Our target is human lysosomal thioesterase PPT2: SYKPVIVVHGLFDSSYSFRHLLEYINETHPGTVVTVLDLFDGRESLRPLWEQVQGFREAVVPIMAKAPQGVHLICYSQGGLVCRALLSVMDDHNVDSFISLSSPQMGQYGDTDYLKWLFPTSMRSNLYRICYSPWGQEFSICNYWHDPHHDDLYLNASSFLALINGERDHPNATVWRKNFLRVGHLVLIGGPDDGVITPWQSSFFGFYDANETVLEMEEQLVYLRDSFGLKTLLARGAIVRCPMAGISHTAWHSNRTLYETCIEPWLS

We start from this antibody Fv, numbered sequentially along each chain: VH: QVQLVQSGAEVKKPGSSVKVSCKASGGTFSNYAISWVRQAPGQGLEYLGYIIPDYGTANYNEKFKGRVTITADKSTSTAYMELSSLRSEDTAVYYCARGSKWFDSTPYYMDVWGQGTMVTVSS VL: DVVMTQSPLSLPVTLGQPASISCRSSQSLVHSDGNTYLYWFQQRPGQSPRRLIYKVSNRDSGVPDRFSGSGSGTDFTLKISRVEAEDVGVYYCMQGTYWPPTFGQGTKLEIK

Folding the sequences together gives this model.
């Protein structure tokens, strides 16, 4: 039988968004137990990411306990950051495939329709003034805002992303790395037509340098230092990169070709 | 400096299929987008799709989905485009082109082109 | 799909004189990252296309400085400051901002 699948949603999202993904899984892997976690829905997705990680941790524990053979995680958008932090803080997780579905893994630096709804004026060059403050860090968006032109502020102020990336010293960094390395596969999915994740290569652990030139995962300091295990995972052959064109941010979980190409092979 | 060399001209009957090859030499191949574009006689350019050989991910223009298959063989630095259920309107020169690396902002733009392969579909 | 419309479709020019080709898109080509992925290609008679300009205004290596690109949003222009005999061919604009990439109809440049 197939391993259970746990699904974690993104910003301003809910469990209903994944109805098509559930259909695809049922068609190709009948009998698979799929749980779409119904926590921090809608506006609650703006709560601090460490708070969300704690809540999702409590929800996944009983599911993992019932499946000693392991589980899979499918984590969408902001949810991919929640899931990566989960894998770092849980010394007893049994995740085989961590499937990161267009998640801003190295951060976000872009004006998007969702951001414009929340902040009606274009703010990308100025959002660092808000996000790199104690007040700003109380909002999930600011927990992974990564302004390449104010990297010193990011490194000092980030309460989430700089910590889980090992970009700022933390007494738990060694344990978090050990825990994250327990994952069987890291499946990275994203593409140039996403329209929200900026740069879209953040879904593959790429990000801007100070000139807004995108450096890929293997060029990032966090990879080179192996600060949370990316270099080790790549050397094991555990990182799968599955870029796809033509898919907008809200369509990753409702595109059959994307599912068949990038997700289905990893739901053993 | 990379060069793309394509297979030779083909004459096909309606309803059959054709497979065109594109071999890269003199540069890296596998982490680039390899695109396919066609040009009917006296007409403009039409984009078919691309593949990133390292990941095996192919992306197709919806207009051709179901009839076109794009594959790659990393060991020979060769990409392939197969078009099935051929019609007379598929008569065109078929080009392969190398884009930028997959991680560039729009990897499917085309800076190096093959010489083209004429495919003629006639009954 | 994004529609790319070129004008003129036929452009006879006297040697040494300037030439200008317009390209208009059905929607803004500004990508979510702030860049505009508009390209110009040249196809000489009997040859494969050759990229001249990338991202609106950047010349590719080996492209003479008499070629320049400009524009923003939905309106773009390729200019040749002084047409030479080797410039004969068909010029295509292409957008790469939205999947799938789409081309203009082509502008055939001829020497009068």
């Amino acid at each position: 039988s197939y391993k259970p699948v746990i699904v974690v949603h993104g910003l301003f999202d809910s469990s209903y968004s994944f109805r098509h993904l559930l259909e695809y899984i049922n068609e190709t892997h009948p009998g698979t137990v799929v749980t779409v976690l119904d926590l921090f829905d809608g506006r609650e997705s703006l709560r601090p990411l460490w708070e969300q990680v704690q809540g999702f941790r409590e929800a996944v524990v009983p599911i993992m306990a019932k499946a000693p053979q392991g589980v899979h995680l499918i984590c969408y958008s902001q949810g991919g950051l929640v899931c990566r932090a989960l894998l770092s803080v849980m010394d007893d997780h049994n995740v085989d495939s961590f499937i990161s579905l267009s998640s801003p893994q190295m951060g976000q630096y872009g004006d998007t329709d969702y951001l414009k709804w929340l902040f009606p004026t274009s703010m990308r060059s100025n959002l660092y003034r808000i996000c790199y403050s104690p007040w700003g860090q109380e909002f999930s968006i600011c927990n992974y805002w990564h302004d390449p032109h104010h990297d010193d502020l990011y490194l000092n102020a980030s309460s989430f992303l700089a910590l889980i990336n090992g970009e700022r010293d933390h007494p738990n960094a060694t344990v978090w790395r050990k825990n994250f390395l327990r994952v069987g596969h890291l499946v990275l999915i994203g593409g140039p037509d996403d329209g929200v994740i900026t740069p879209w290569q953040s879904s593959f652990f790429g990000f801007y340098d100070a000139n807004e030139t995108v450096l890929e995962m293997e060029e990032q300091l966090v990879y080179l230092r192996d600060s949370f295990g990316l270099k080790t995972l790549l050397a094991r052959g555990a990182i799968v990169r599955c870029p796809m064109a033509g898919i907008s941010h809200t369509a990753w979980h409702s595109n059959r070709t994307l599912y068949e190409t990038c997700i289905e092979p990893w739901l053993s | 400096q990379v060069q793309l060399v394509q297979s030779g001209a083909e004459v096909k009957k309606p309803g059959s299929s054709v497979k065109v090859s594109c071999k890269a030499s003199g540069g890296t191949f596998s982490n680039y987008a390899i695109s396919w574009v066609r040009q009917a006689p006296g007409q403009g350019l039409e984009y078919l799709g691309y593949i990133i050989p390292d990941y095996g991910t192919a992306n197709y223009n919806e207009k051709f989905k179901g009839r076109v298959t794009i594959t790659a063989d990393k060991s020979t630095s060769t990409a392939y485009m197969e078009l099935s259920s051929l019609r007379s309107e598929d008569t065109a020169v078929y080009y392969c082109a190398r884009g930028s690396k997959w991680f560039d902002s729009t990897p499917y733009y085309m800076d190096v082109w093959g010489q083209g392969t004429m495919v003629t579909v006639s009954s | 799909d994004v529609v790319m419309t070129q004008s003129p479709l036929s452009l006879p020019v006297t040697l040494g004189q300037p030439a200008s080709i317009s390209c208009r898109s059905s929607q803004s080509l500004v990508h979510s990252d702030g860049n505009t992925y508009l390209y110009w290609f040249q196809q000489r008679p009997g040859q494969s296309p050759r990229r001249l300009i990338y991202k609106v205004s950047n010349r590719d290596s080996g492209v003479p400085d008499r070629f320049s690109g400009s524009g923003s949003g939905t309106d773009f222009t390729l200019k040749i400051s002084r047409v030479e005999a080797e410039d004969v061919g068909v010029y295509y604009c292409m957008q790469g901002t939205y999947w799938p990439p789409t081309f203009g109809q082509g502008t055939k440049l001829e020497i009068k």

Every structure and every effect on binding here is a computational prediction, not a measurement.

The first design combines heavy-chain Y55W, A58L, N59L and S105Y, and predicted binding is far weaker. In the parent sequence, Tyr55 rests against target Arg241 and Pro243, Asn59 hydrogen-bonds to the target's Ala245 backbone, and the Ser105 backbone bonds to target Trp200. Leucine cannot replace asparagine's side-chain bond, but the mutant cannot be placed reliably, so the cause stays open.

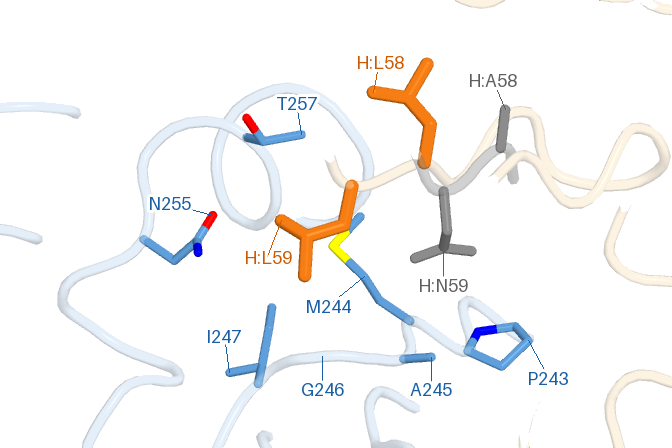
Heavy-chain N59L and A58L near target Ala245 and Thr257, with old side chains gray, new ones orange and target residues blue. Here and below, any dashes link polar atoms that lie close in one sampled model; the text counts only contacts that most of the models share.

Next come heavy-chain D54E and light-chain S32T, which leave predicted binding about the same. Light-chain position 32 trades packing on target Gly195 for a hydrogen bond to Thr198, while heavy-chain position 54 stays disengaged. Bonds to target Trp200 and Pro192 disappear elsewhere, perhaps offsetting the gain. We keep the starting sequence.

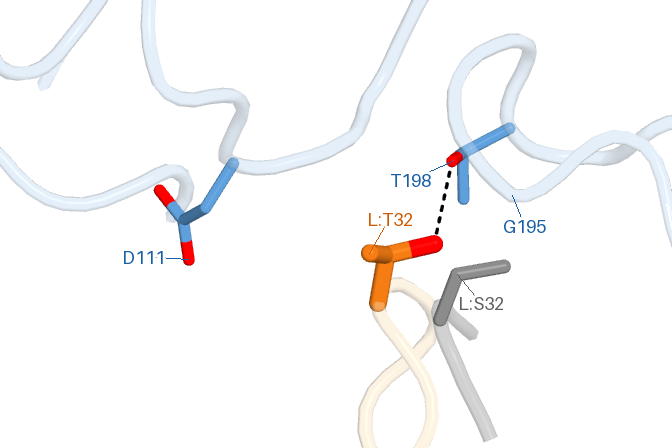
Light-chain S32T with target Asp111, Gly195 and Thr198.

With heavy-chain D54E, S100R and K101S, the modelled interface deteriorates sharply. None of the original residues touches the target steadily, and no dependable binding arrangement emerges, so contacts do not explain this. Positions 100 and 101 may help shape CDR-H3.

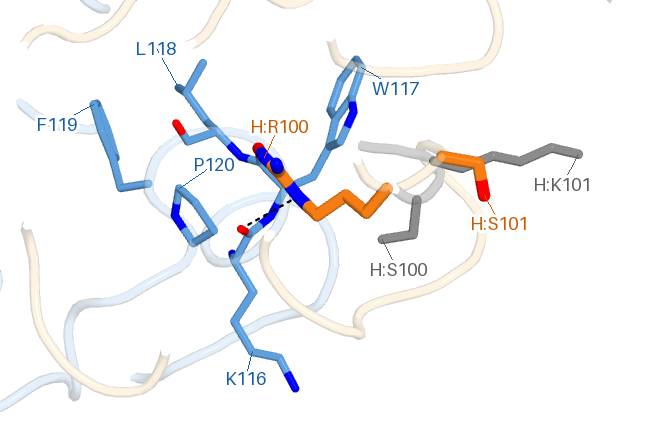
Heavy-chain S100R and K101S with target Lys116 to Pro120, the parent overlaid on the new pose.

Now we combine heavy-chain A33Y and D54E with light-chain H31R, S32N and D33R. This is expected to enhance affinity. Heavy-chain Tyr33 reaches target Ala245, which alanine did not. Light-chain Arg31 keeps histidine's bond to the target's Pro192 backbone and adds a salt bridge to Asp193. Light-chain Asn32 bonds to the target's Gly195 backbone, and its neighbor Arg33 bonds to target Tyr208, though close to the like-charged Arg124. The added reach and charge pairing plausibly help, and all five mutations enter the parent sequence.

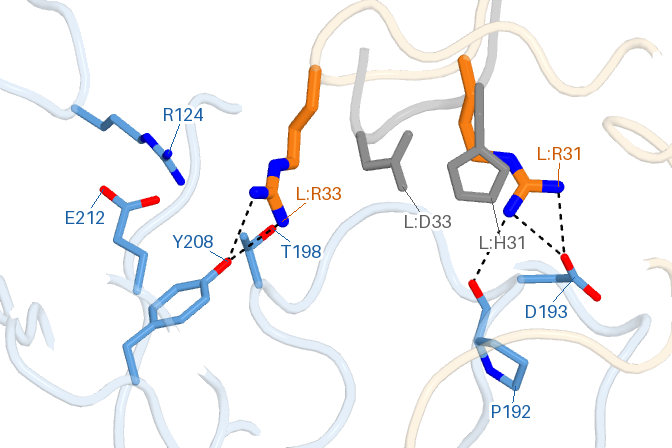
Light-chain D33R and H31R with target Arg124, Asp193 and Tyr208, the parent overlaid on the new pose.

Heavy-chain Y50V and W102L, together with light-chain G96H, are expected to reduce affinity. Tyr50 packs against target Ala245 and bonds to its backbone, whereas valine hardly reaches it. Trp102 spans target Trp200, Phe204, Arg241 and Pro243, and leucine retains only Pro243. His96, like the glycine, merely grazes target Asp193. Losing aromatic surface is the likely cost.

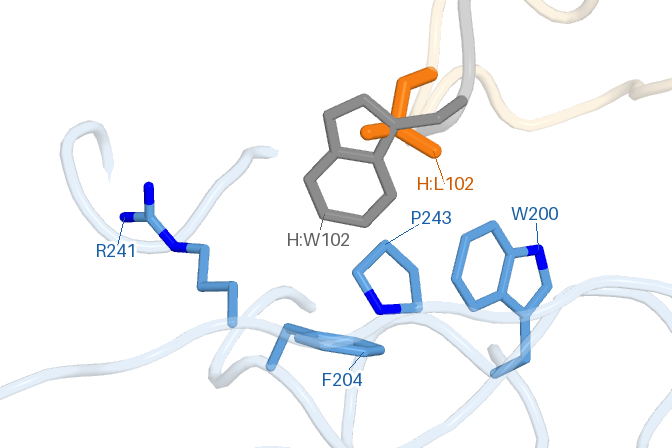
Heavy-chain W102L with target Trp200, Phe204, Arg241 and Pro243.

The next design carries heavy-chain A58Y, W102E and T106M, and its predicted binding is much weaker. It replaces Thr106, which lay against target Pro192, and puts a charge where Trp102 covered a largely hydrophobic patch. That mismatch is a reasonable suspect, although the complex is too uncertain to inspect.

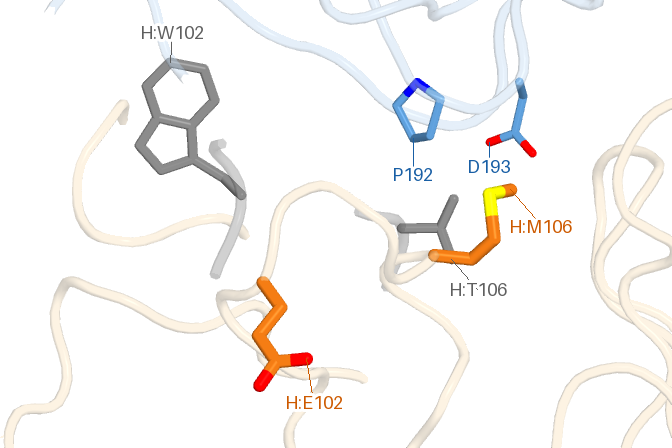
Heavy-chain W102E and T106M with target Pro192 and Asp193, the parent overlaid on the new pose.

With light-chain N32S, R33D and P101R, the modelled interface improves slightly. Ser32 exchanges asparagine's Gly195 contact for packing on target Gly110 and hydrogen bonds with Asp111 and Thr198. Asp33 gives up target Tyr208, but removes a positive charge beside target Arg124 and bonds to that residue through its own backbone. Arg101 adds a salt bridge to target Asp193. Better charge matching may explain the gain, and this becomes the parent sequence.

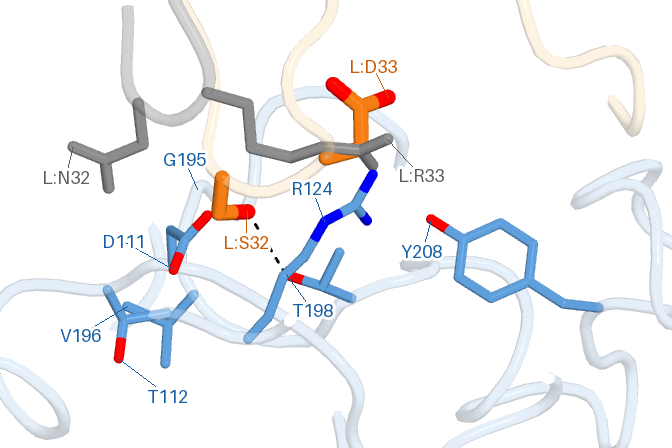
Light-chain N32S and R33D with target Asp111, Arg124, Thr198 and Tyr208.

Pairing heavy-chain K101R with light-chain S32Y leaves expected affinity essentially unchanged. Heavy-chain position 101 still has no stable partner. Tyr32 spreads over target Thr112 and Gly195 to Thr198, bonding to the Ile197 backbone, but serine's hydrogen bonds go, as does the neighboring bond to target Arg124. It looks like an even trade, and neither mutation is kept.

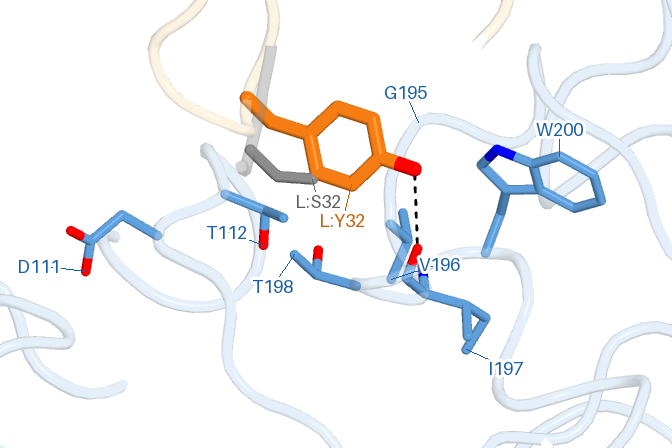
Light-chain S32Y with target Thr112 and Gly195 to Thr198.

Light-chain S32Y returns alongside heavy-chain N31T, and predicted binding again holds level. Tyrosine makes much the same exchange, while heavy-chain position 31 has no lasting contact either way. The parent sequence stands.

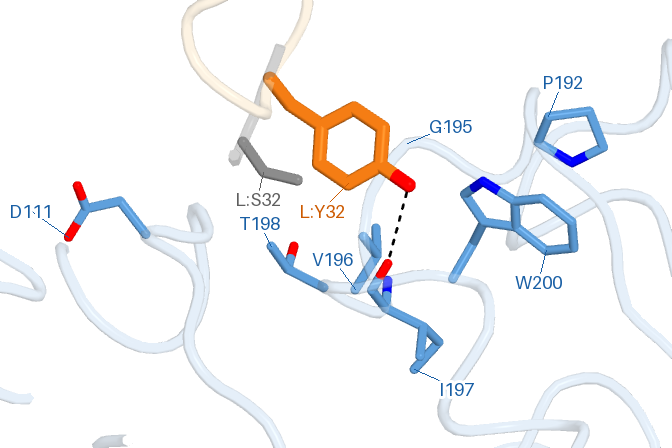
Light-chain S32Y with target Gly195, Val196, Ile197 and Thr198.

For heavy-chain S105H with light-chain R101P, predicted binding is slightly weaker. His105 only brushes target Gln201, much as serine did. Proline removes the salt bridge to target Asp193, though heavy-chain Tyr108 now bonds to that aspartate, perhaps compensating in part.

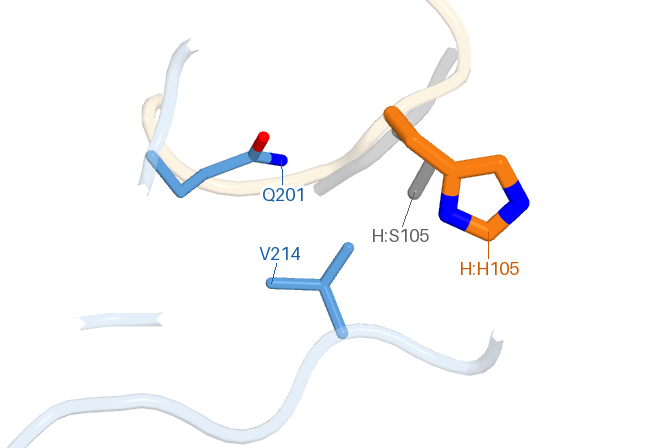
Heavy-chain S105H with target Gln201 and Val214.

When heavy-chain Y33I is made alone, the modelled interface deteriorates. Tyrosine lies against target Ala245, while the shorter, branched isoleucine finds no steady contact. Heavy-chain Trp102 also loses its packing on target Arg241. This isolated mutation supports a contribution from Tyr33 itself, probably through the reach of its ring.

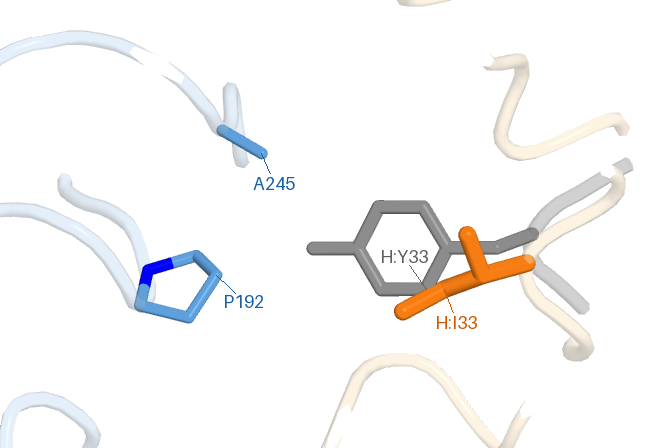
Heavy-chain Y33I with target Pro192 and Ala245.

Now take heavy-chain S105T, T106S, M110F and V112Y with light-chain R101P. Together they are expected to enhance affinity slightly. Thr105 makes a backbone hydrogen bond to target Trp200 that the parent lacks, while positions 106, 110 and 112 have no steady target contact and could act through loop shape. Light-chain Arg101's salt bridge goes, and heavy-chain Tyr108 again bonds to target Asp193. No single mutation can take the credit, and all are carried forward.

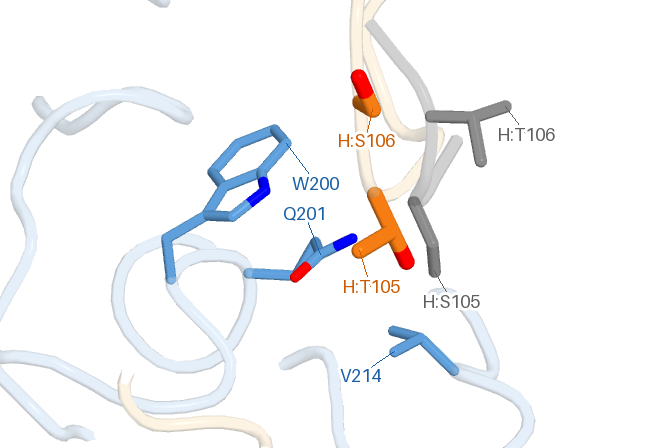
Heavy-chain S105T and T106S with target Trp200, Gln201 and Val214.

Heavy-chain T57S makes no appreciable difference to predicted binding. Serine preserves the hydrogen bond to the target's Pro243 backbone but loses packing on Met244, suggesting that threonine's methyl group is dispensable. The parent sequence keeps threonine.

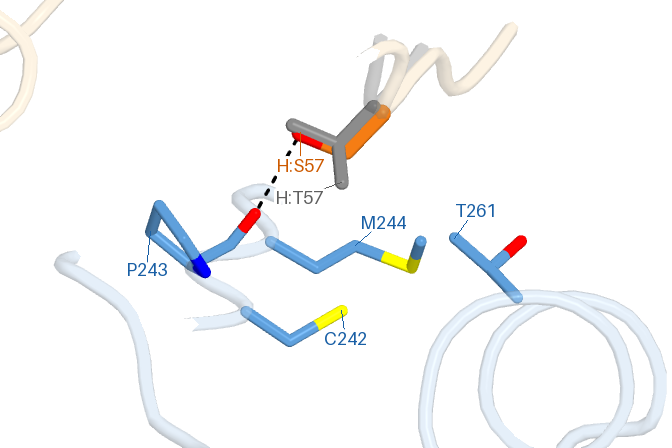
Heavy-chain T57S with target Cys242, Pro243 and Met244.

With heavy-chain I52Y, A58Y and T105E, expected affinity stays about the same. Tyr52 loses isoleucine's packing on target Pro243, and Glu105 loses the bond to target Trp200, while Tyr58 settles against target Thr257. Elsewhere, heavy-chain Asn59 gains a bond to target Gly246 and light-chain Arg31 loses its salt bridge. These changes seem to balance, and the mutations are not adopted.

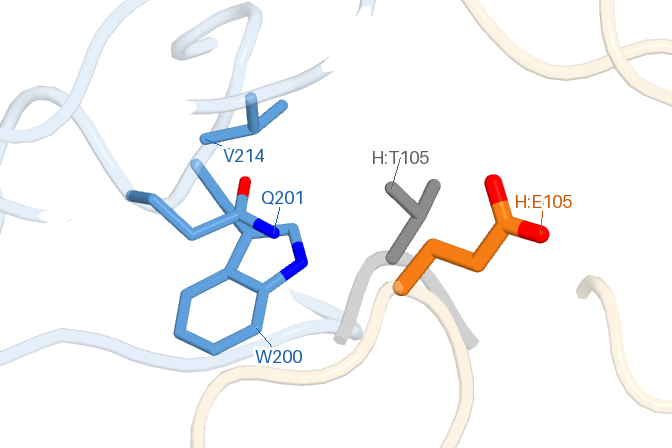
Heavy-chain T105E with target Trp200, Gln201 and Val214.

The best design therefore carries heavy-chain A33Y, D54E, S105T, T106S, M110F and V112Y, plus light-chain H31R. Its modelled complex is confident, and predicted binding is far stronger than at the start.

Here is its sequence: VH: QVQLVQSGAEVKKPGSSVKVSCKASGGTFSNYYISWVRQAPGQGLEYLGYIIPEYGTANYNEKFKGRVTITADKSTSTAYMELSSLRSEDTAVYYCARGSKWFDTSPYYFDYWGQGTMVTVSS VL: DVVMTQSPLSLPVTLGQPASISCRSSQSLVRSDGNTYLYWFQQRPGQSPRRLIYKVSNRDSGVPDRFSGSGSGTDFTLKISRVEAEDVGVYYCMQGTYWPPTFGQGTKLEIK

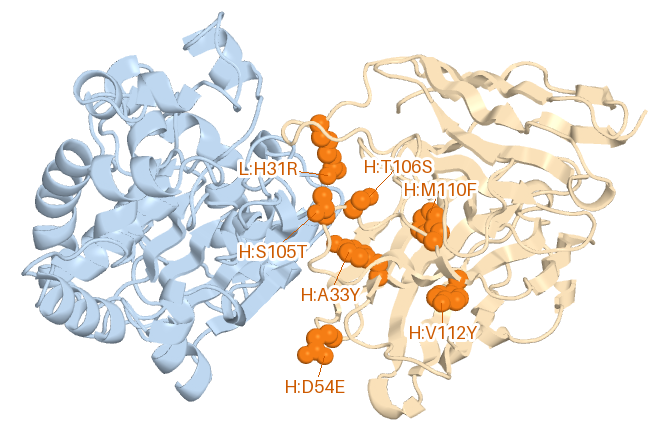
The whole final complex, with the target pale blue, the binder pale orange and side chains that differ from the start as orange spheres.

So what does PPT2 want from a binder? The predictions favor large heavy-chain aromatics: Trp102 across target Phe204, Arg241 and Pro243, Tyr55 alongside it, Tyr33 and Tyr50 against target Ala245, and Phe103 by target Gln201. Small polar side chains at heavy-chain positions 57 and 59 supply hydrogen bonds to the target's backbone.

They also favor polar partners for target Asp193, here light-chain Arg31 and heavy-chain Tyr108, although neither salt bridge seen at this site appears indispensable. Light-chain position 32 accepts serine, threonine or tyrosine near target Thr198, and light-chain Asp33 seems to suit target Arg124.

The predictions argue against shrinking heavy-chain Tyr33 and, on evidence from combined mutations, against shrinking Tyr50 or Trp102 or putting a charge at 102. They also suggest care with several bulky or hydrophobic CDR-H2 substitutions at once, and with heavy-chain positions 100 and 101, which may matter without steadily touching the target.